# Reading a Nanobody Interface on Thymidine Kinase, One Replacement at a Time

An arginine on a helix of thymidine kinase stands at the center of this story. It carries a positive charge, offers several hydrogen bonds, and has a long side chain that other residues can lie against. A nanobody, the small single-domain antibody fragment used here as the binder, can approach it with an acid, a polar side chain or a greasy one, and the starting design uses all three.

Both the structures and the outcomes below are computed, not measured, so experiments could show different effects on binding.

Target, thymidine kinase: MKYVGRLDVEMGGMFSGKSEELIRKCRRAEIAGNKVQVFKPKLDDRYSDTEVVTHYGRSIECEVVTNSQDLYRRVQPDTSVVAIDEVQFFDDRIYEIIMHLKRDKGIDVIVAGLDMWASGEPVMIVAKLAAVSNDVQKFHAVCQDTGEDAYISYCTVEKDGDVLVGGTDKYIALSEKAYLKRLNK

Starting nanobody: DVQLVESGGGLVQPGGSLRLSCAYSGSTFSSNGMDWYRQAPGKERELVAGIGKTYSYYADSTNYADSVKGRFTISRDSAKNTVYLQMNSLKPEDTAVYYCNAFIVTTGDIEDYWGQGTQVTVSS

Co-folded model of the target and the binder:
Amino acid sequence: MKYVGRLDVEMGGMFSGKSEELIRKCRRAEIAGNKVQVFKPKLDDRYSDTEVVTHYGRSIECEVVTNSQDLYRRVQPDTSVVAIDEVQFFDDRIYEIIMHLKRDKGIDVIVAGLDMWASGEPVMIVAKLAAVSNDVQKFHAVCQDTGEDAYISYCTVEKDGDVLVGGTDKYIALSEKAYLKRLNK
Amino acid sequence: DVQLVESGGGLVQPGGSLRLSCAYSGSTFSSNGMDWYRQAPGKERELVAGIGKTYSYYADSTNYADSVKGRFTISRDSAKNTVYLQMNSLKPEDTAVYYCNAFIVTTGDIEDYWGQGTQVTVSS
Repeated sequence: MKYVGRLDVEMGGMFSGKSEELIRKCRRAEIAGNKVQVFKPKLDDRYSDTEVVTHYGRSIECEVVTNSQDLYRRVQPDTSVVAIDEVQFFDDRIYEIIMHLKRDKGIDVIVAGLDMWASGEPVMIVAKLAAVSNDVQKFHAVCQDTGEDAYISYCTVEKDGDVLVGGTDKYIALSEKAYLKRLNK
Repeated sequence: DVQLVESGGGLVQPGGSLRLSCAYSGSTFSSNGMDWYRQAPGKERELVAGIGKTYSYYADSTNYADSVKGRFTISRDSAKNTVYLQMNSLKPEDTAVYYCNAFIVTTGDIEDYWGQGTQVTVSS
């Protein structure tokens, strides 16, 4: 009988704390004696971050991978926990790779990703993973305009469509009310 | 069955260009990713470039190893079932056997297809 791993999903907008929760779960897994590998995707060459993520004195060593296949090939035989940050930026092989790691390799998988695009539309890969997961946490930030809970990562620069392009310094966190107010002007 | 055939390798001087091709047949590749790898003598096979679709976009996206950024371009022509690697500003360090790869993951199975490889030699 084969061990089947867990899938935990940490979802939310930018600035919501989802990556910090991923780090927290990874640290606890390490304390419990698990071998943990943490991955994040390499973004556009001009805007890619190739360094280990550090957040106000918090960090975890991660492997920056080029695509979903690169991630899979780097998973070591003795790894028992795989964490994936920014899961929405991988190619479409990522879903089946996650399910293979969980179901066929018995690896516990933790993912962090955006729940919505800047338009407010759902990020479909994260929604799909949440639906089949064992645990989901939905995070929010503080609204830049009102101080309320914020669910929208609002783009402060003009962009074409819902396609996410570029750096995180172009977004602010808004409540739905504040978002709608900005759309209505 | 998936079959992959590379072509376009050869001998070129530093600063030169080559265009590699990978003809593919078999399973449906329009939704799958395709990657180029290379292996230099005495070294492990390494990822060079990849092309495929993302859940966020239905158009192809591309990715590159740091060592080839700005010099190599991956593209594909689905009507010809061919993936290309345009290699410009070639350096001696680019000398390797270049392989194309189709890596297909399904629940309960991994299908990993490689071509036979094509030699690229960059030498004065």

Residues are numbered sequentially along each chain, not by an antibody scheme.

The central arginine is the target's Arg73. In the starting model, the binder's Asp112 forms a salt bridge with it, Tyr37 and Asn101 hydrogen-bond to it, and Phe103 packs against it. Nearby, the binder's Asp35 pairs with the target's Arg93. The third binding loop, CDR3, also reaches Tyr72, Glu96, Ile97 and His100 on the target's helices, while CDR2 leans toward the loops around Asp92 and Trp117. Each variant below is compared with the template, meaning the best design so far.

## 1. Ile110 to Pro

Can a proline stand in for isoleucine late in CDR3? In the template, the binder's Ile110 packs on the target's Tyr72 and His100, a nonpolar side chain against two aromatic rings.

Result: predicted affinity is lower, and the template stays as it is. The model does not place Pro110 reliably, so its new contacts are unknown. Proline is rigid and restricts the backbone, which may disturb the loop here.

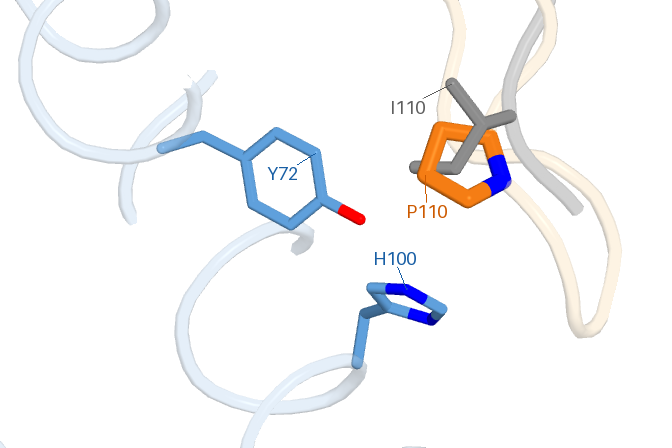
Close-up of the binder's Ile110 to Pro, with the old side chain in gray, the new one in orange, and the target's Tyr72 and His100 in blue. Only one of the repeated predictions is pictured each time, with dashes for its possible hydrogen bonds; the text follows the consensus of the predictions, so the two can differ.

## 2. Thr54 to Phe with Asn101 to Ser

What happens when CDR2 gains an aromatic ring while CDR3 loses an amide? The template's Thr54 packs on the target's Asp91, and its Asn101 hydrogen-bonds to Gln69 and Arg73.

Result: the pair has lower predicted affinity than the template, which is kept. Neither new side chain has a dependable position in the model. Serine is shorter than asparagine and may not reach both partners, but the two replacements are not separated, so neither can be singled out.

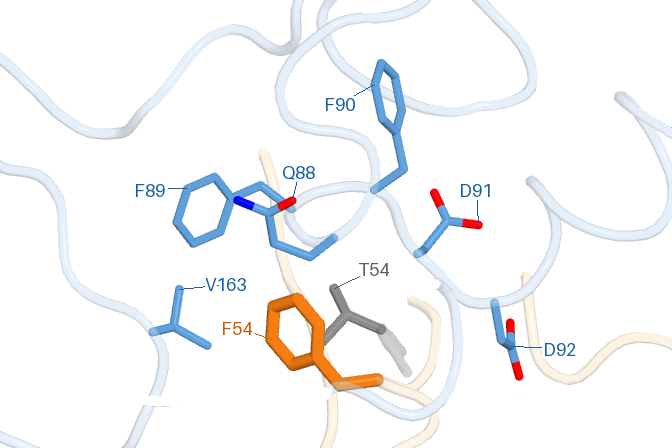
Close-up of the binder's Thr54 to Phe, near the target's Asp91, Asp92, Phe89 and Phe90.

## 3. Phe103 to Met

Does this part of CDR3 need an aromatic ring, or will a flexible nonpolar chain do? Phe103 packs on the target's Gln69, Tyr72 and Arg73.

Result: this variant has higher predicted affinity and becomes the template, so Met103 is carried forward. Met103 packs on the same three target residues, while Thr54 no longer packs on Asp91. The contact list does not explain the gain; one possibility is that methionine's flexibility suits this mixed surface.

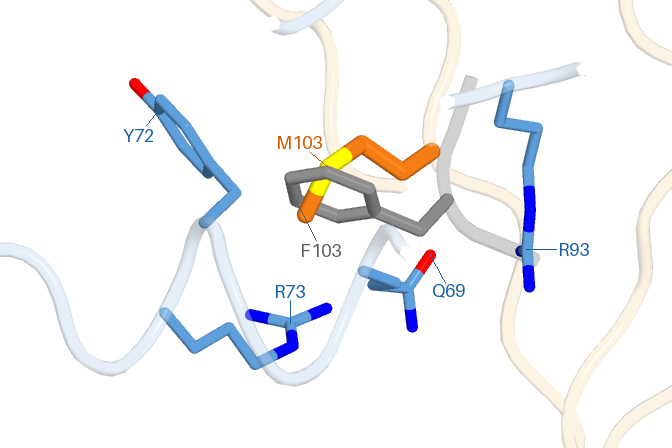
Close-up of the binder's Phe103 to Met, with the target's Gln69, Tyr72 and Arg73.

## 4. Gly50 to Ser

Is there room for a small polar side chain at the start of CDR2? Gly50 has only marginal contact with the target's Asn67.

Result: predicted affinity falls, so the template still has Gly50. On paper Ser50 does well, hydrogen-bonding to the target's Asn67 and Arg93 and packing on Asn67. But its neighbors shift. The binder's Asn63 gives up its hydrogen bond and packing with Asn67 for a hydrogen bond to the backbone of Thr66, and Leu47 no longer packs on Asp70. The new contacts may simply not repay those losses.

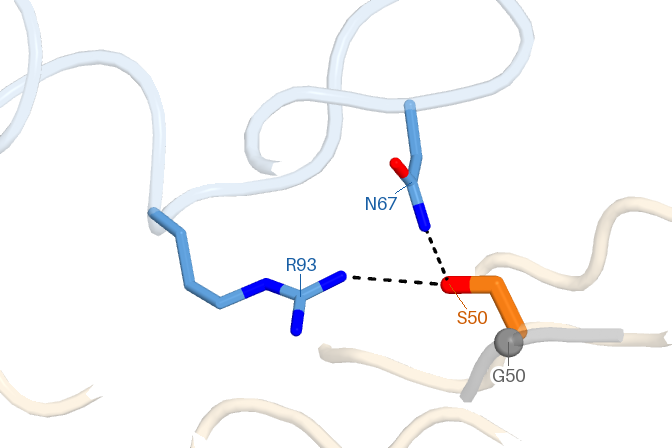
Close-up of the binder's Gly50 to Ser, with the target's Asn67 and Arg93.

## 5. Tyr55 to Asn with Ile110 to Leu

Can CDR2 give up a large aromatic side chain while CDR3 swaps one nonpolar residue for another? Tyr55 packs on the target's Asp92 and Ile125 and hydrogen-bonds to Lys128. Ile110 packs on Tyr72 and His100.

Result: predicted affinity is essentially unchanged, and the template is retained. Asn55 keeps only the packing on Ile125, whereas Leu110 keeps both of its predecessor's contacts. Leucine and isoleucine are alike in size and polarity, which fits the second observation. Why losing tyrosine's contacts costs so little is not clear from the model.

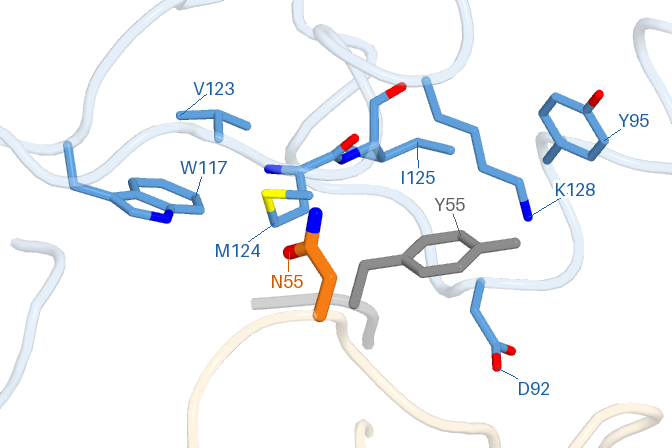
Close-up of the binder's Tyr55 to Asn, with the target's Asp92, Ile125 and Lys128 among the residues drawn.

## 6. Asp35 to Glu

If an acid works in CDR1, does a longer one work too? Asp35 makes a salt bridge with the target's Arg93 and hydrogen-bonds to Asn67 and Gln69.

Result: the longer acid lowers predicted affinity, and Asp35 remains in the template. The model gives no trustworthy position for Glu35. Since the charge is the same, the extra length is the likelier problem.

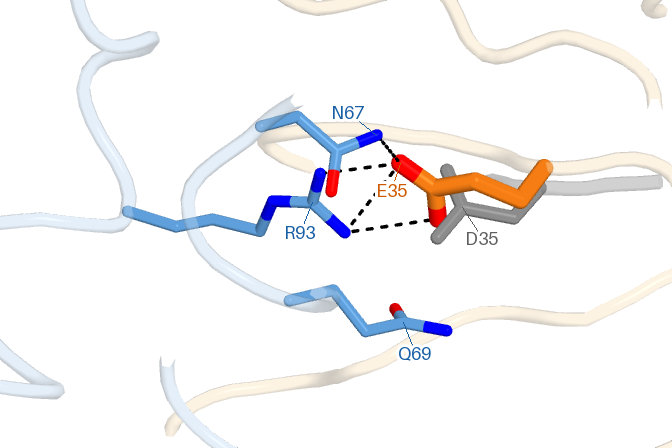
Close-up of the binder's Asp35 to Glu, with the target's Asn67, Gln69 and Arg93.

## 7. Gly33 to Leu with Gly50 to Ala

What if two glycines facing the target both receive nonpolar side chains? Gly33, in CDR1, lies by the target's Arg93 with little contact. Gly50, in CDR2, is similarly placed by Asn67.

Result: predicted affinity is far lower, and both glycines stay in the template. The model leaves the positions of Leu33 and Ala50 uncertain. Added bulk where the chains already run close together is a plausible cause, though the pair cannot show which residue matters more.

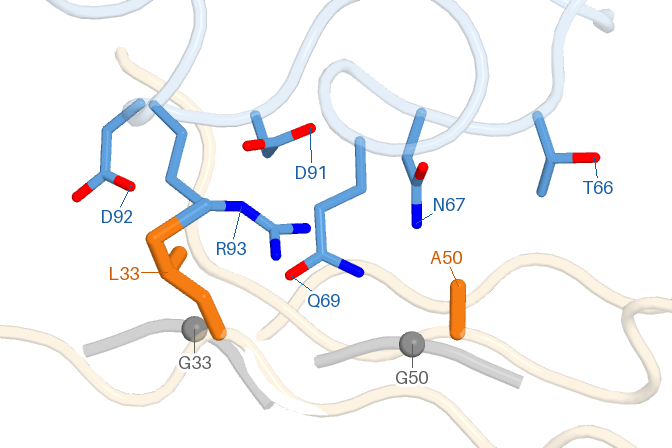
Close-up of the binder's Gly33 to Leu and Gly50 to Ala, with the target's Asn67, Asp91 and Arg93 among the residues drawn.

## 8. Asp112 to Pro

How much rests on the acid near the end of CDR3? Asp112 forms a salt bridge with the target's Arg73.

Result: this variant is predicted to bind less strongly, so Asp112 is kept. Pro112 has no lasting contact with the target. Asn101 also loses its hydrogen bond to Arg73, and Val105 its packing on Glu96, although the binder's Asp109 gains a hydrogen bond to Tyr72. Loss of the negative charge opposite Arg73 is the simplest explanation.

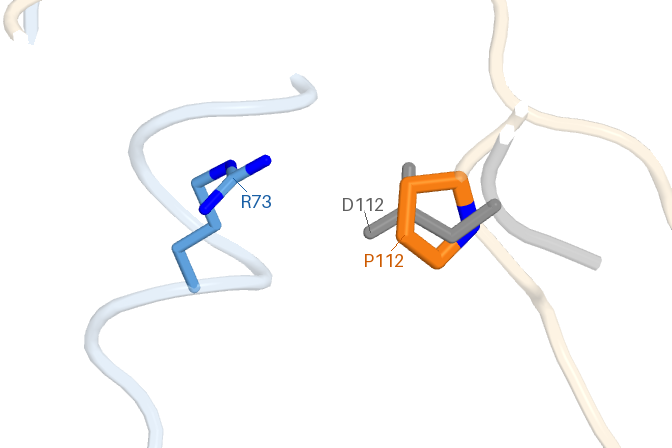
Close-up of the binder's Asp112 to Pro, with the target's Arg73.

## 9. Asn101 to Thr with Ile110 to Leu

Can threonine do asparagine's work in CDR3 while leucine replaces isoleucine nearby? Asn101 hydrogen-bonds to the target's Gln69 and Arg73, and Ile110 packs on Tyr72 and His100.

Result: lower predicted affinity, with no change to the template. Thr101 has only slight contact with Gln69 and Arg73, while Leu110 keeps its packing and adds Ile97. Asp35 now packs on Gln69 instead of hydrogen-bonding to it. Leu110 also appears in the earlier pair that left the prediction level, so suspicion falls on Thr101, which lacks asparagine's amide. This pair alone cannot prove it.

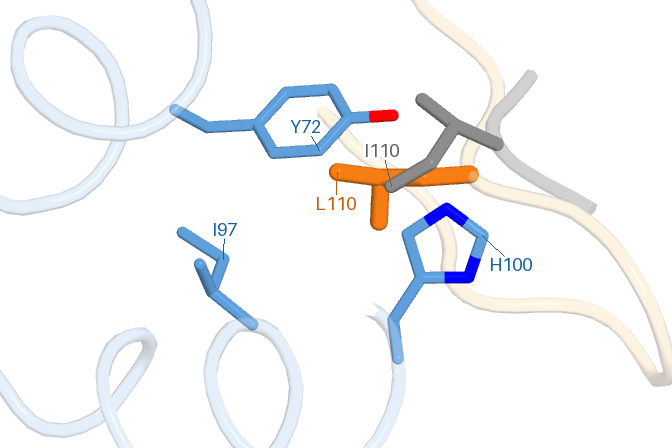
Close-up of the binder's Ile110 to Leu, with the target's Tyr72, Ile97 and His100.

## 10. Val105 to Ile with Glu111 to Tyr

What does a slightly larger nonpolar side chain do in CDR3, alongside a switch from acid to aromatic? Val105 packs on the target's Glu96. Glu111 has no steady contact with the target.

Result: predicted affinity is higher, and both replacements enter the template. Ile105 packs on the target's Ile97 in place of Glu96, while Tyr111 still has no steady target contact. Contact between two nonpolar side chains may help, but the effect of Tyr111 is not isolated, so the credit stays shared.

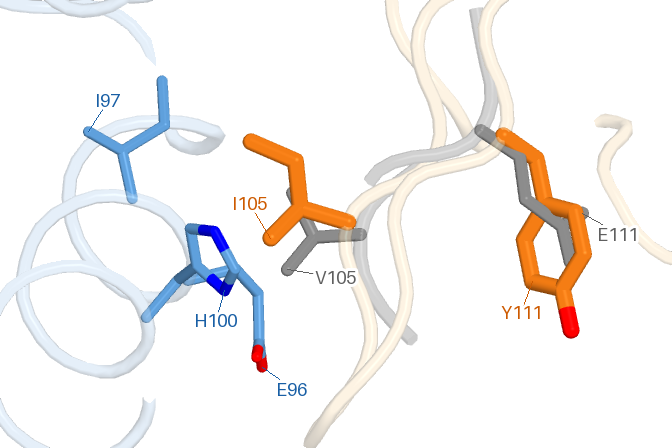
Close-up of the binder's Val105 to Ile and Glu111 to Tyr, with the target's Glu96, Ile97 and His100.

## 11. Tyr55 to Arg with Asn101 to Ser

Would CDR2 accept a positive charge where tyrosine sits, with serine at position 101? In the current template, Tyr55 hydrogen-bonds to the backbone of the target's Asp92 and packs on Asp92 and Ile125. Asn101 hydrogen-bonds to Gln69 and Arg73.

Result: a large drop in predicted affinity leaves the template alone. Neither Arg55 nor Ser101 is placed with confidence. Arginine could be repelled by the target's nearby Lys128, a problem neutral Asn55 would not have, but Ser101 may contribute as well.

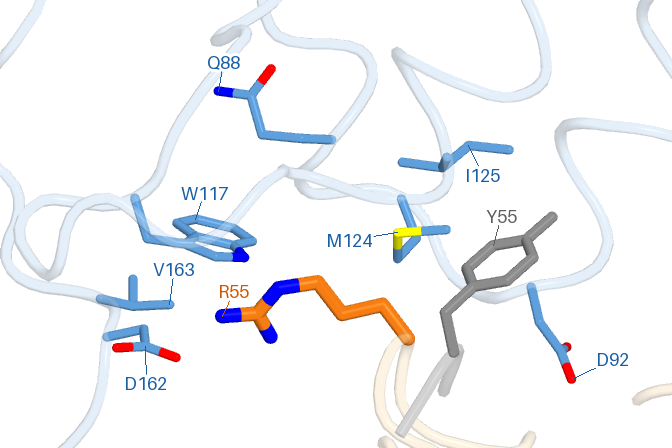
Close-up of the binder's Tyr55 to Arg, with the target's Asp92, Trp117 and Ile125 among the residues drawn.

## 12. Gly33 to Val

How does CDR1 respond to a branched nonpolar side chain at Gly33, this time with nothing else altered? The glycine makes only faint contact with the target's Arg93.

Result: predicted affinity goes down, and Gly33 stays. Val33 actually packs on the target's Asp91 and Arg93, so the contacts do not account for the loss. A nonpolar side chain beside two charged ones is perhaps a poor match.

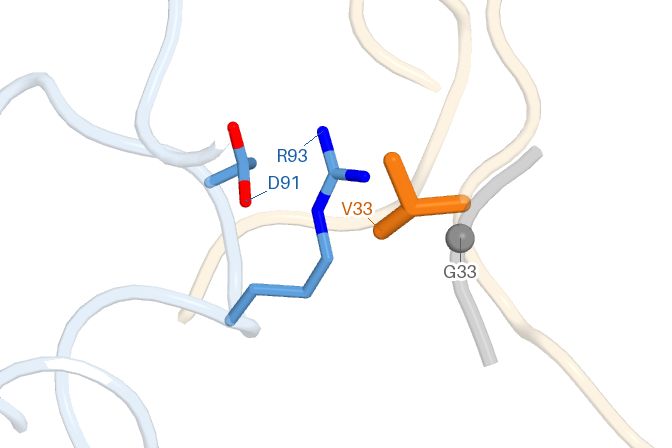
Close-up of the binder's Gly33 to Val, with the target's Asp91 and Arg93.

## 13. Gly50 to Lys

Can a long, positively charged side chain find a partner from position 50? The template's Gly50 sits against the target's Asn67 with minimal contact.

Result: predicted affinity is much lower, and the glycine is retained. Lys50 has no reliable modelled position. Its size is a likely difficulty, given that even serine is unfavorable here.

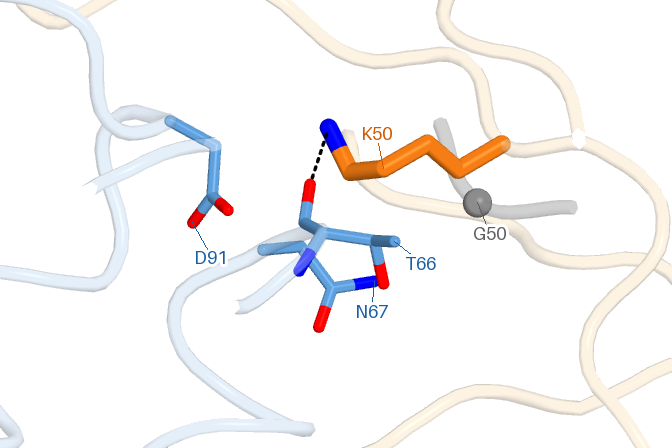
Close-up of the binder's Gly50 to Lys, with the target's Thr66, Asn67 and Asp91.

## 14. Met103 to Glu

With Arg73 so close, could an acid replace methionine? Met103 packs on the target's Gln69, Tyr72 and Arg73.

Result: the prediction drops sharply, and Met103 remains in the template. The model does not settle on a position for Glu103, so there is no sign of a new salt bridge. Opposite charges alone seem not to make up for the lost nonpolar side chain.

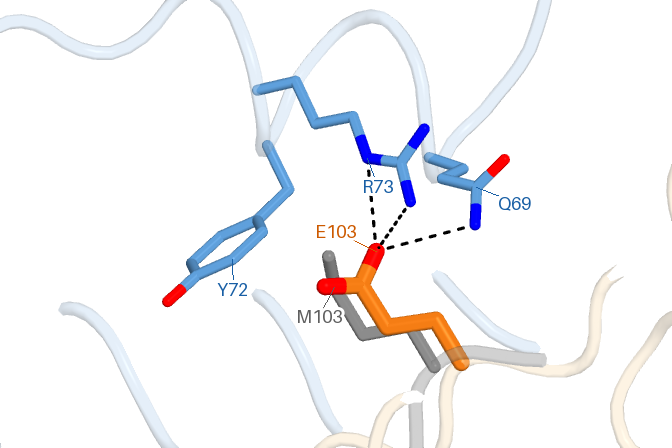
Close-up of the binder's Met103 to Glu, with the target's Gln69, Tyr72 and Arg73.

## 15. Gly50 to Ala with Ile105 to Arg

What if CDR2 gains a single methyl group while CDR3 trades a nonpolar residue for a positive one? Gly50 hardly meets the target's Asn67, and Ile105 packs on Ile97.

Result: far lower predicted affinity, so neither replacement is carried forward. Both new side chains are poorly defined in the model. A charged arginine is a poor substitute for isoleucine against Ile97, but Ala50 may share the blame.

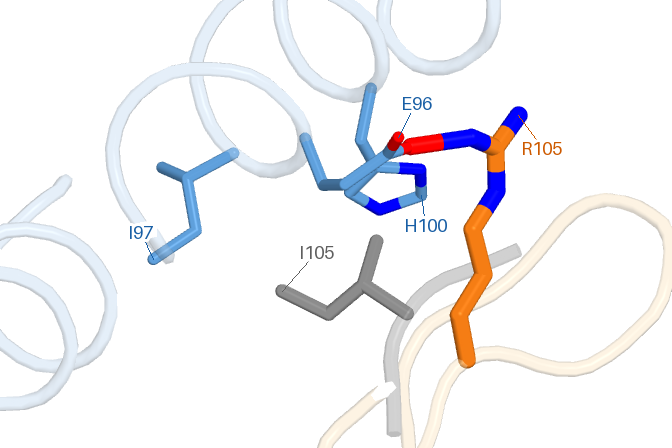
Close-up of the binder's Ile105 to Arg, with the target's Glu96, Ile97 and His100.

## 16. Ser56 to Asp

Does an acid in CDR2 find anything to hold near the target's Trp117 loop? The template's Ser56 has no steady contact with the target.

Result: predicted affinity is higher, and Asp56 joins the template. The new side chain hydrogen-bonds to Trp117 and to the backbone of Met124 and Ile125, and packs on Trp117, Val123 and Met124. Tyr55 gains packing on Met124 but loses its hydrogen bond to the backbone of Asp92. An acid is a strong hydrogen-bonding group, which probably explains much of the benefit.

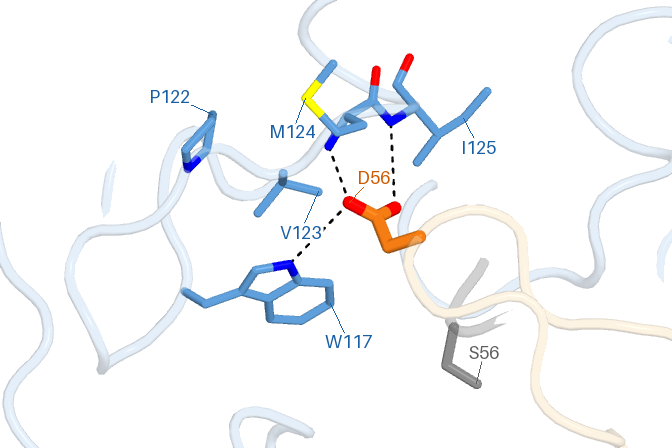
Close-up of the binder's Ser56 to Asp, the old binder laid onto the new pose, with the target's Trp117, Val123, Met124 and Ile125 among the residues drawn.

## 17. Phe29 to Val

Does a CDR1 residue away from the target matter? Phe29 makes no steady contact with it.

Result: predicted affinity stays about level, and the template keeps Phe29. Val29 makes no steady contact either, which fits the flat outcome.

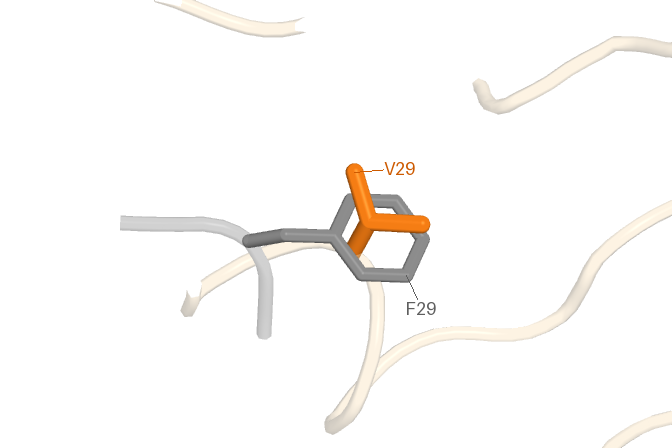
Close-up of the binder's Phe29 to Val, where no target residue is close enough to be drawn.

## 18. Ile105 to Asn

Can a polar side chain serve at position 105? Ile105 now packs on the target's Glu96, Ile97 and His100.

Result: predicted affinity is lower, and Ile105 stays. Asn105 hydrogen-bonds to the backbone of Glu96 and packs on that residue, but contact with Ile97 and His100 disappears, as does the hydrogen bond from Gly108's backbone to Asp104. The new polar contact probably does not offset the lost nonpolar packing.

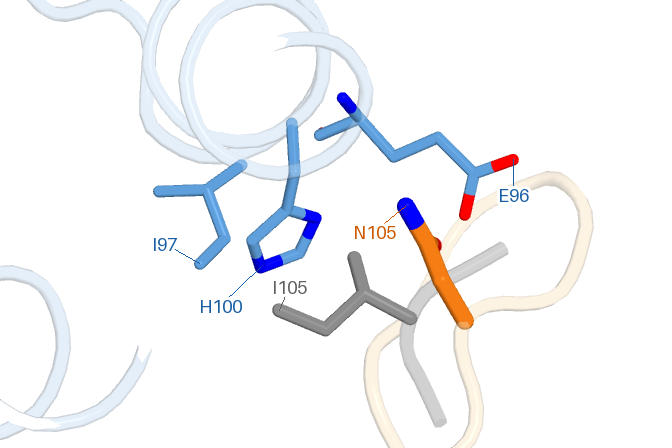
Close-up of the binder's Ile105 to Asn, with the target's Glu96, Ile97 and His100.

## The design that emerges

The best design overall is the template with Asp56, Met103, Ile105 and Tyr111. Its predicted affinity is far higher than that of the starting nanobody, though the model is only moderately confident in the interface.

Final nanobody: DVQLVESGGGLVQPGGSLRLSCAYSGSTFSSNGMDWYRQAPGKERELVAGIGKTYDYYADSTNYADSVKGRFTISRDSAKNTVYLQMNSLKPEDTAVYYCNAMIITTGDIYDYWGQGTQVTVSS

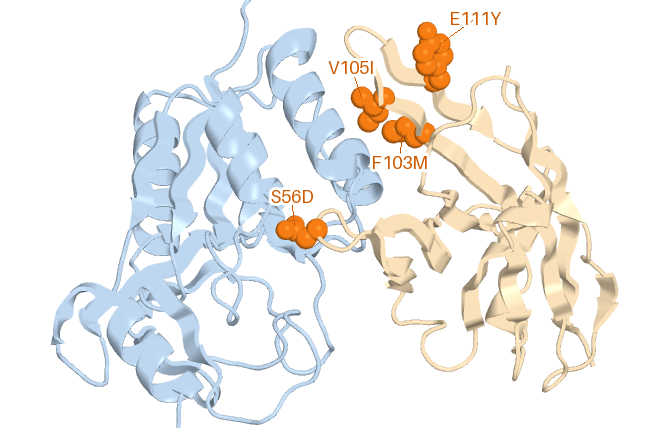
The whole final complex, with thymidine kinase in pale blue, the nanobody in pale orange, and the side chains that differ from the start as orange spheres.

## What this target wants from a binder

The predictions favor meeting the target's two arginines with well-placed acids. Asp112 faces Arg73, and proline there is unfavorable. Asp35 faces Arg93, and even glutamate, with the same charge, is predicted to be worse. Between them, Asn101 holds Gln69 and Arg73. Serine and threonine both appear in losing variants at that position, but always alongside another replacement, so the case for asparagine is suggestive, not settled.

The rest of CDR3 favors nonpolar side chains. At position 103, methionine is predicted to beat phenylalanine, and glutamate does badly despite the nearby Arg73. At 105, isoleucine is preferred to asparagine; its advantage over valine comes with Tyr111 attached, and the poor showing of arginine comes with Ala50. At 110, isoleucine suits Tyr72 and His100, proline does not, and leucine looks tolerable from paired variants only.

In CDR2, aspartate at 56 is the clear favorite, reaching the loop and helix from Trp117 to Ile125. Position 55 is more forgiving, since asparagine in a pair leaves the prediction level, but arginine there is a risk.

Finally, the predictions favor leaving Gly33 and Gly50 bare. Every side chain tried at either position accompanies a loss, including valine at 33 and serine or lysine at 50 on their own. Two of those variants even gain contacts, a useful reminder that more contacts do not always mean a better predicted binder.